Designing a minibinder against a head decoration protein

The target is a head decoration protein from Pseudomonadota, or possibly one domain of it. Its binding site is built mostly from strands, with adjoining loops and a short helical stretch.

Target sequence: MASRDLYNNVGLTHAVSPAVLTATNTSAAIDLAGFEGATVVITTGAIAGSGNFTPKLTHSDTSGGTYTDVAAADLIGSFPAVLAADTAYKVGYKGAKQFVKTVLTLNSGTSIAASAVIVKSHARSKPVA

The 63-residue starting binder: SSEEKEMIEYMIEQPIKIQRQLFKVLDEMEKEGMPDIAKMKKKAEKAFEEQLEELEKIMEELD

Predicted starting complex, target first:
Amino acid sequence: MASRDLYNNVGLTHAVSPAVLTATNTSAAIDLAGFEGATVVITTGAIAGSGNFTPKLTHSDTSGGTYTDVAAADLIGSFPAVLAADTAYKVGYKGAKQFVKTVLTLNSGTSIAASAVIVKSHARSKPVA
Amino acid sequence: SSEEKEMIEYMIEQPIKIQRQLFKVLDEMEKEGMPDIAKMKKKAEKAFEEQLEELEKIMEELD
Repeated sequence: MASRDLYNNVGLTHAVSPAVLTATNTSAAIDLAGFEGATVVITTGAIAGSGNFTPKLTHSDTSGGTYTDVAAADLIGSFPAVLAADTAYKVGYKGAKQFVKTVLTLNSGTSIAASAVIVKSHARSKPVA
Repeated sequence: SSEEKEMIEYMIEQPIKIQRQLFKVLDEMEKEGMPDIAKMKKKAEKAFEEQLEELEKIMEELD
């Protein structure tokens, strides 16, 4: 094993580290093995130059395989069509695949400050009411 | 220049702001009864505090 601390941050993994994003960002593969549920938390700050970003979650049975969009039926809650400034989003994942990636797609404009975090749990994530 | 200073402050302040928003979301998830959240939050706050200390040192060296 490369490190026994590989998952010492159990339950919380930055898919997108906090940053001003100026391009489409696709996260590294995030392994959900050992957990019963996952929640994607996206937090945003300022938008510059009318930055227009669409968030989504993708999943795969393999780390290096082909990732496909997570269907709405496999989500708890929904992603917005466009990220707003100074906003927090929580979207649960209830699909059955082991690996996920977040994608923040730049559609137009310059930038958004954002992060995306996967919160893994042994309990079901609650949707926003 | 004034514009360059604003850009640098923006590039530093926005990540800090959105990280603080994450902690607020984690607080909400904890109140909703997710027991592992407190441990995750504590670790994330410690890591963030360490990052802030390092950033302060870097900014002091830029004076």

At the start, the binder's first helix runs from target V20 and A46, past target P18 and T43, to target V119, while its second helix reaches target L12. Below, residues belong to the binder unless marked as the target's. Each round mutates the current lead, meaning the best design so far, and only improvements are kept. All structures and binding effects here come from computation, and it would take experiments to confirm them.

1. What happens with I18→L, in the first helix? Predicted binding is essentially unchanged, so isoleucine stays. Leucine still lies against target P18, T43, T44, A113 and A114, giving up target S115 and a backbone hydrogen bond to target T43. The two nonpolar isomers seem to serve equally well in this design.

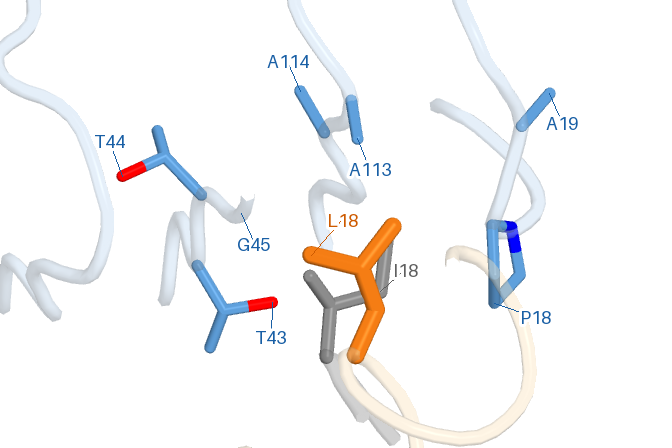
I18→L near target P18, T43 and A113, with the old side chain gray, the new one orange and target residues blue. The close-ups each come from a single predicted structure, whose polar contacts are dashed; the text follows the consensus of the predictions, so the two can differ.

2. How does its neighbor respond to Q19→H? The mutation is computed to be neutral. Histidine lets go of target P18, while Q51 gains a hydrogen bond to that proline's backbone, perhaps making up the difference.

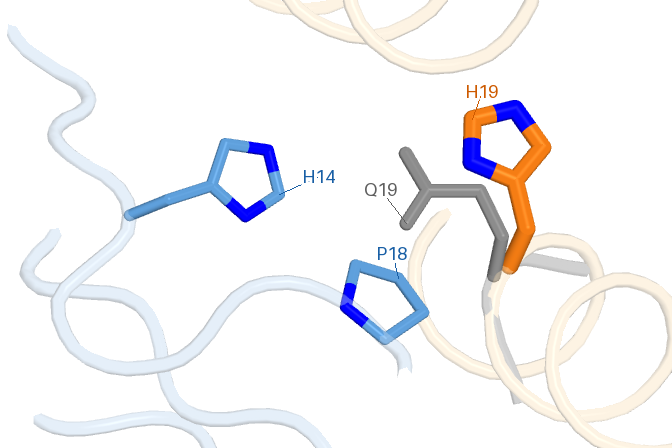
Q19→H beside target H14 and P18.

3. What about one mutation in each helix, Q21→L + A47→V? The pair is predicted to diminish binding greatly. Q21 had touched target T43 and hydrogen-bonded to the backbone of target T44, whereas A47 had no lasting contact. The variant cannot be placed reliably on the target, and this round cannot separate the two effects.

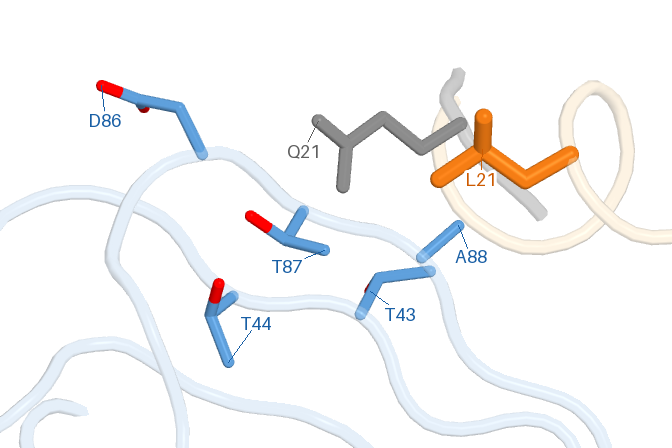
Q21→L near target T43, T44 and D86.

4. What does a larger ring, Y10→W, do in the first helix? It is computed to be unfavorable. Tyrosine rests on target V20 and A46, but with tryptophan no dependable binding arrangement emerges. The double ring may fit this patch poorly.

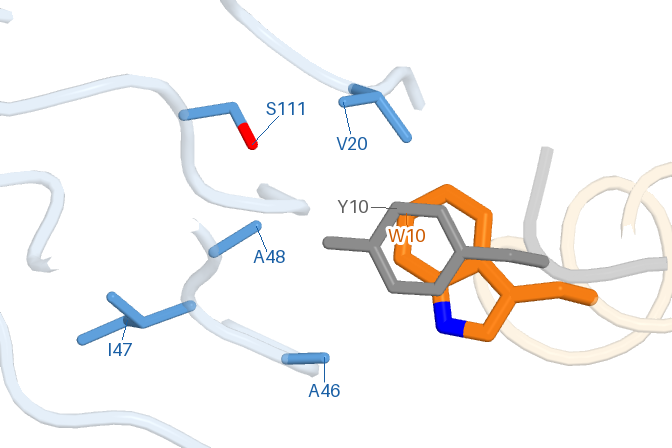
Y10→W near target V20, A46 and A48.

5. How does Q51→K, adding positive charge to the second helix, fare? It is predicted to boost binding and joins the current lead. Neither residue holds a consistent target contact at this stage. Elsewhere, M29 gains target V41 and Q21 loses its hydrogen bond, shifts that do not readily explain the gain.

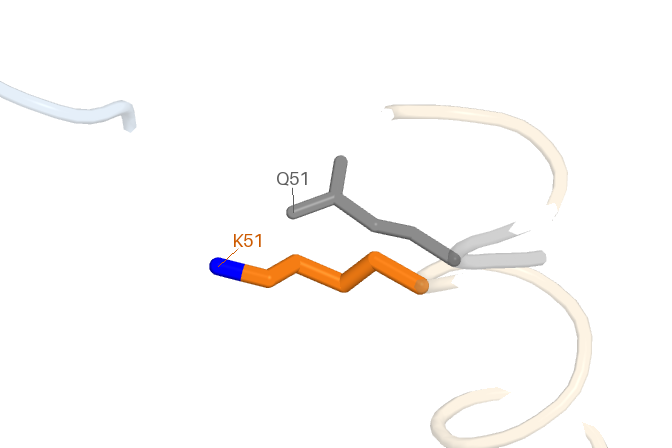
Q51→K, with no target residue near enough to draw.

6. Suppose we shrink a second-helix side chain with F48→A? The result is computed to be strongly unfavorable. Phenylalanine has no persistent target contact here, yet the alanine variant's position on the target becomes uncertain. Its bulk may support the packing between the binder's own helices.

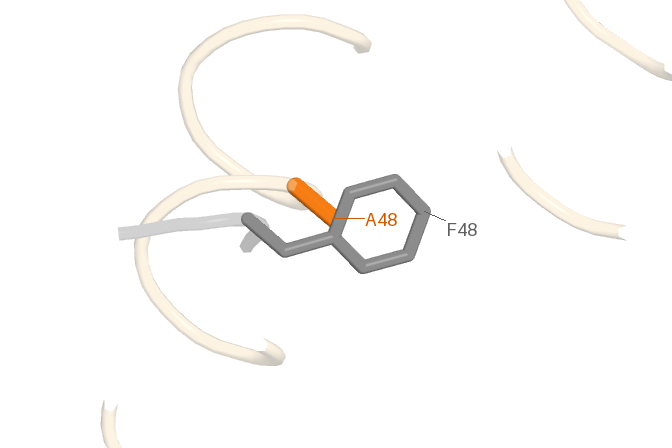
F48→A, superimposed on the earlier design's pose, with no target residue in range.

7. What follows from P15→V + K39→R? Together they are predicted to boost binding, and both are kept. Valine preserves proline's contact with target P18, and arginine, in the second helix, reaches target V10 where lysine had no regular partner. Q21 recovers its hydrogen bond and M34 meets target S121, though I18 loses its hydrogen bond and its contact with target T44. Removing proline may steady the first helix, but neither mutation can be credited alone.

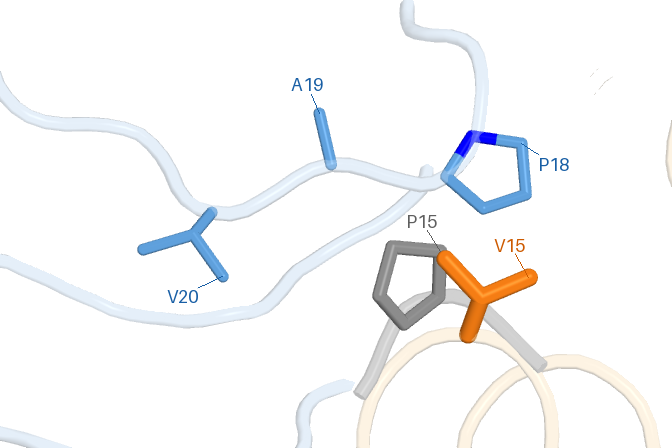
P15→V beside target P18, A19 and V20.

8. What does I18→L do on this background? Now it is computed to be favorable, and it enters the current lead. Isoleucine had come to touch only target A113, A114 and S115, whereas leucine spans target P18, T43, T44, A113 and A114. Nearby in sequence to the second helix, D36 also gains target V10. Set beside round 1, this suggests that a mutation's value depends on its surroundings.

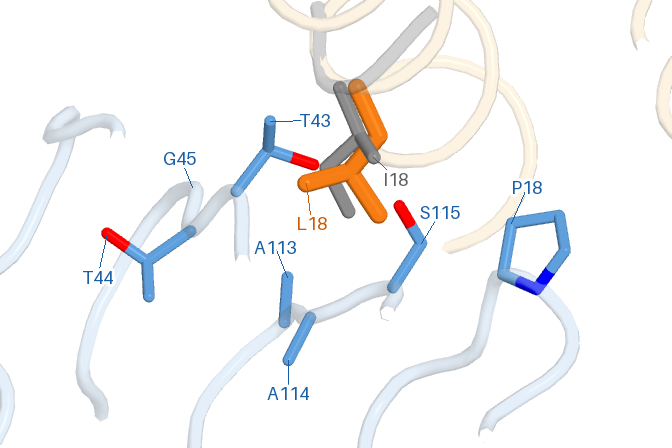
I18→L among target P18, T43, T44 and A113.

9. What if Y10→I exchanges the ring for a branched side chain? This is predicted to diminish binding. Isoleucine fails to hold target V20 and A46, and Q14 also slips off target V20. Being nonpolar is apparently insufficient without tyrosine's reach and flat shape.

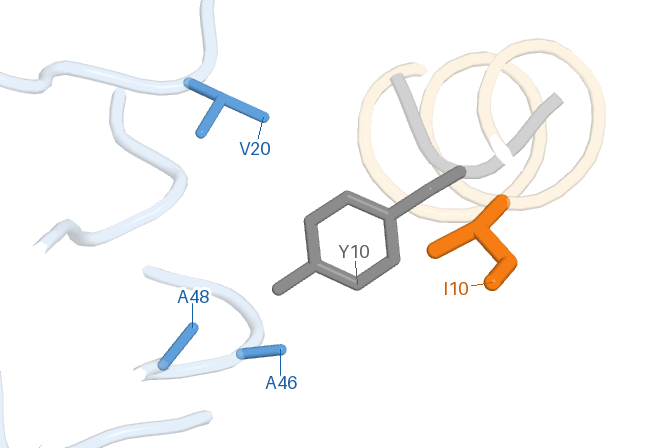
Y10→I near target V20, A46 and A48.

10. How does Q21→L behave by itself? It is computed to be highly unfavorable. Leucine touches target T43 and D86, but its side chain cannot hydrogen-bond to the backbone of target T44. This polar spot probably needs a polar partner, which could also account for round 3.

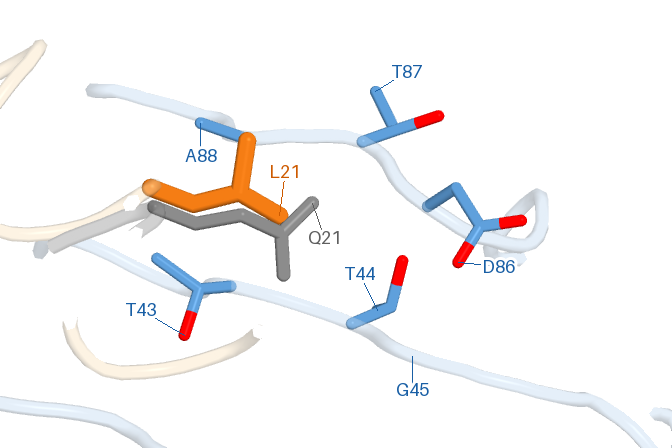
Q21→L beside target T43, T44 and D86.

11. And an acidic residue, through Y10→E? The mutation is predicted to diminish binding. As with isoleucine, the contacts with target V20 and A46 vanish, along with Q14's contact with target V20. A charged group seems a poor match for these nonpolar side chains.

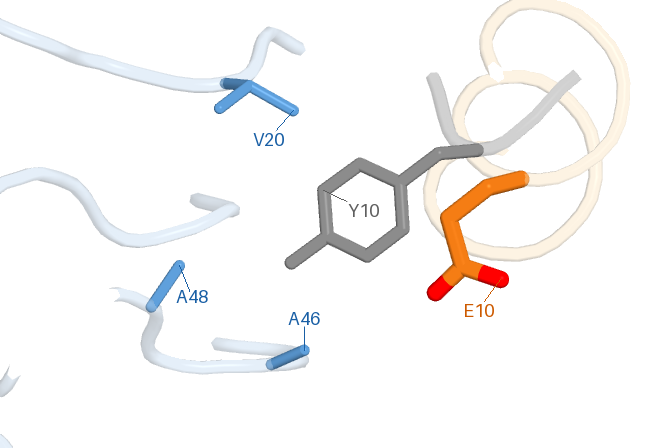
Y10→E near target V20, A46 and A48.

12. Where does the smaller, more polar L18→T leave us? Computed binding stays about level, and leucine remains. Threonine keeps target T43, T44 and A114 and adds a backbone hydrogen bond to target T43, but misses target P18 and A113. The bond may offset the reduced packing.

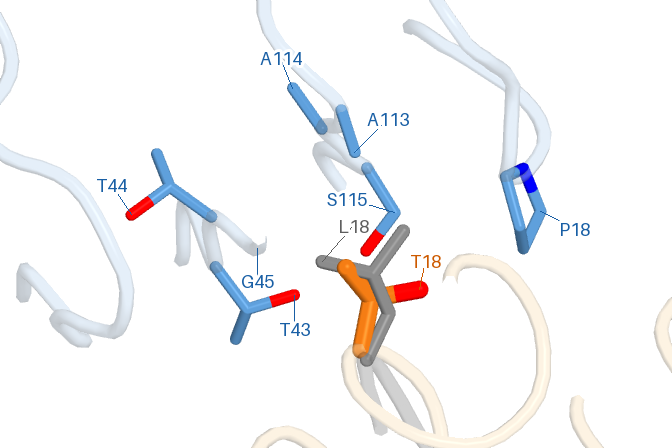
L18→T among target P18, T43, T44 and A114.

13. What comes of D36→M, in the loop between the helices? It is predicted to diminish binding sharply. Aspartate sits against target V10, while methionine only grazes target Y7 and V10. So small a contact change hardly explains the loss; aspartate, common in turns, may help shape the loop.

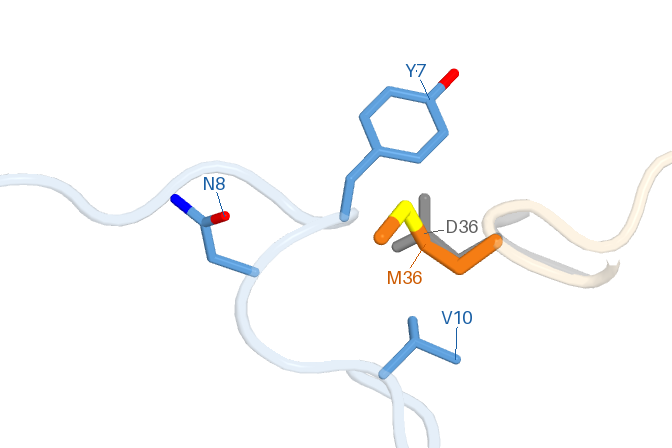
D36→M near target Y7, N8 and V10.

14. What is the effect of F48→L? Predicted binding scarcely moves, so phenylalanine stays. By now both F48 and K51 touch target P18, and the mutation removes both contacts. Given alanine's result, nonpolar bulk seems to matter more here than touching the target.

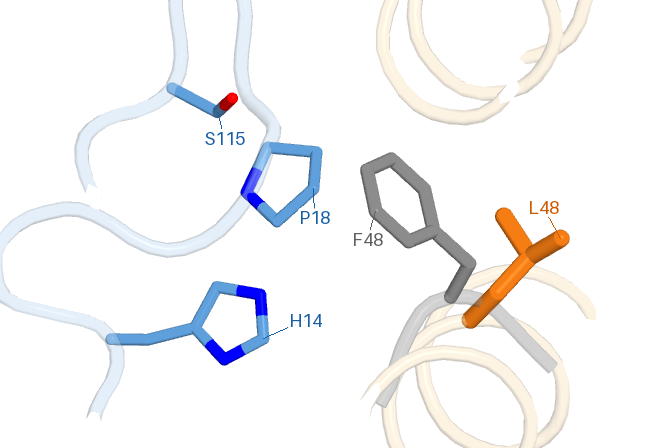
F48→L near target H14, P18 and S115.

15. Back in the loop, how does D36→L turn out? It is computed to be unfavorable, though less so than methionine. Leucine merely brushes target V10, where aspartate made firmer contact. Two losses with nonpolar residues suggest that the loop prefers something short and polar here.

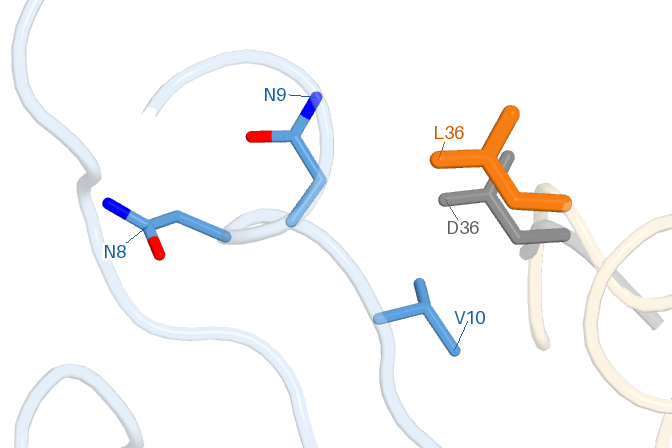
D36→L near target N8, N9 and V10.

16. What if K17→G removes a first-helix side chain altogether? The computed effect is negligible, and lysine is retained. Its salt bridge to target D86 disappears, while Q21 gains a hydrogen bond to that residue's backbone and F48 meets target H14. Either these compensate or the salt bridge contributes little.

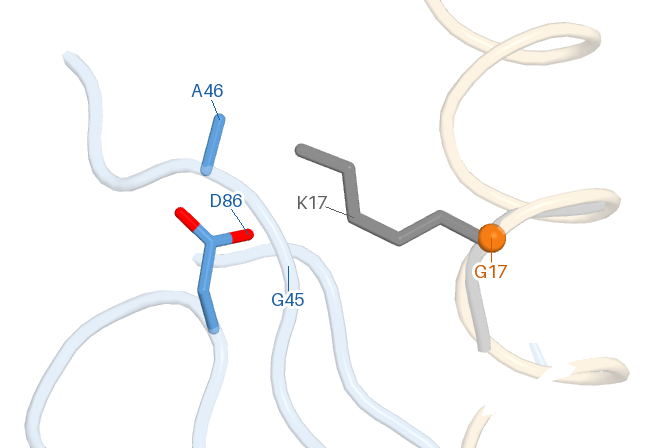
K17→G near target G45, A46 and D86.

17. How is L22→Y, further along that helix, received? It is predicted to diminish binding severely. Tyrosine meets target V41 and V117 just as leucine does, but M11 leaves target V20, L26 leaves target L12, and K43 loses its hydrogen bond to the backbone of target L12. The larger ring may wedge the surfaces apart.

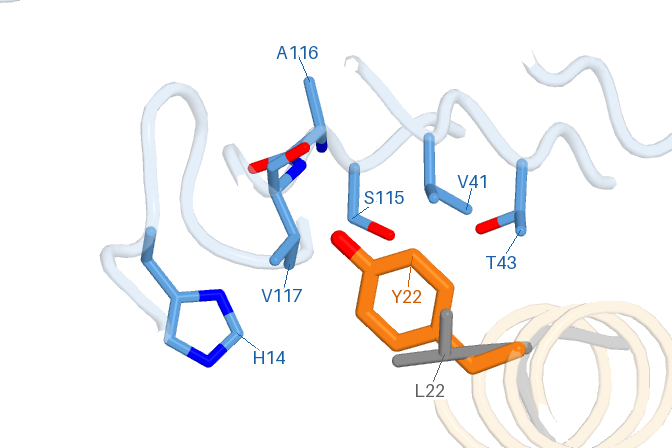
L22→Y beside target V41, T43 and V117.

18. What does A47→V do alone? It is computed to be favorable and is carried forward. Valine, like alanine, touches target H14. Along the second helix, R39 and K43 pick up target V10 and M40 gains target G11, while M34 and D36 each shed a contact. The added bulk may seat this helix better, and the result again points to Q21→L as the likely problem in round 3.

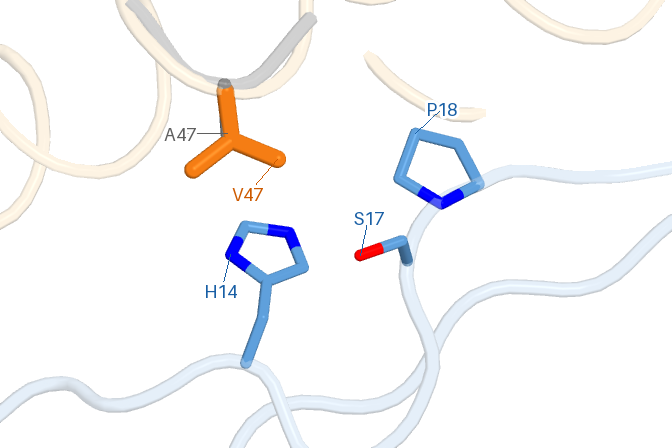
A47→V beside target H14, S17 and P18.

19. And next door, F48→P? This is predicted to diminish binding greatly. Proline maintains the contact with target P18, although K51 loses it and V47 gains target S17. Proline lacks the backbone NH that a helix uses for hydrogen bonding, so distortion of the second helix is a plausible cause.

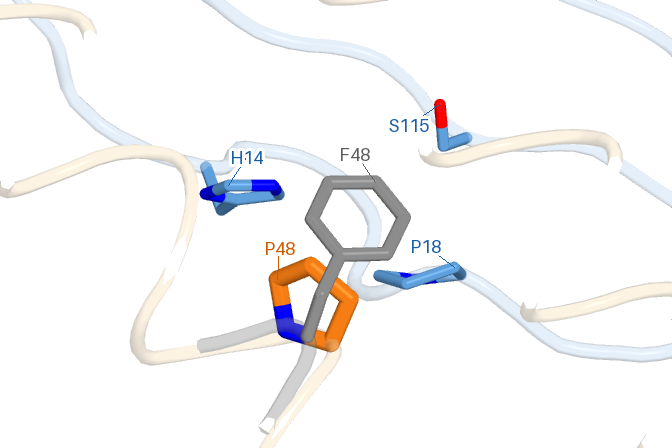
F48→P near target H14, P18 and S115.

The best design is the one from round 18, carrying P15→V + I18→L + K39→R + A47→V + Q51→K. Together these are predicted to boost binding far beyond the start, and the interface is modelled with confidence.

Final sequence: SSEEKEMIEYMIEQVIKLQRQLFKVLDEMEKEGMPDIARMKKKAEKVFEEKLEELEKIMEELD

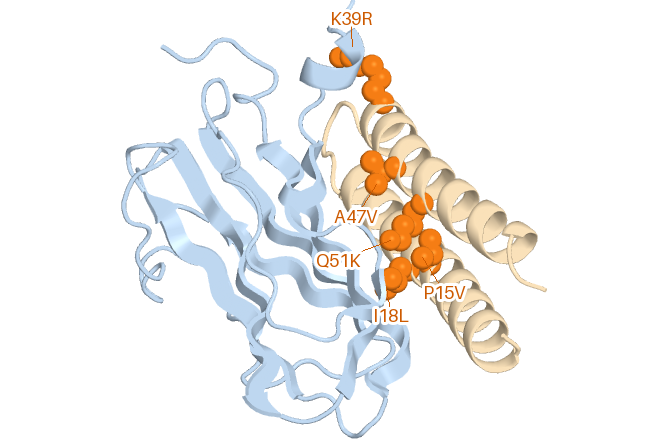
The final complex, with the target pale blue, the binder pale orange and the side chains changed from the start as orange spheres.

So what does this target want? The predictions favor a first helix with tyrosine at 10 over target V20 and A46, a hydrogen-bonding glutamine at 21 beside the backbone of target T44, and a leucine-sized nonpolar residue at 22 on target V41 and V117. Leucine suits position 18, between target P18, T43 and A113, though threonine does about as well. Q14, M29, E32, M40 and K43 extend the modelled interface but are untested, and the K17 salt bridge appears dispensable.

Beyond that helix, the predictions favor aspartate at 36 in the loop, valine at 47 against target H14, a bulky nonpolar residue at 48 and lysine at 51. V15 and R39 are supported only as a pair. The predictions argue against tryptophan, isoleucine or glutamate at 10, nonpolar replacements at 21 or 36, a large ring at 22, and alanine or proline at 48.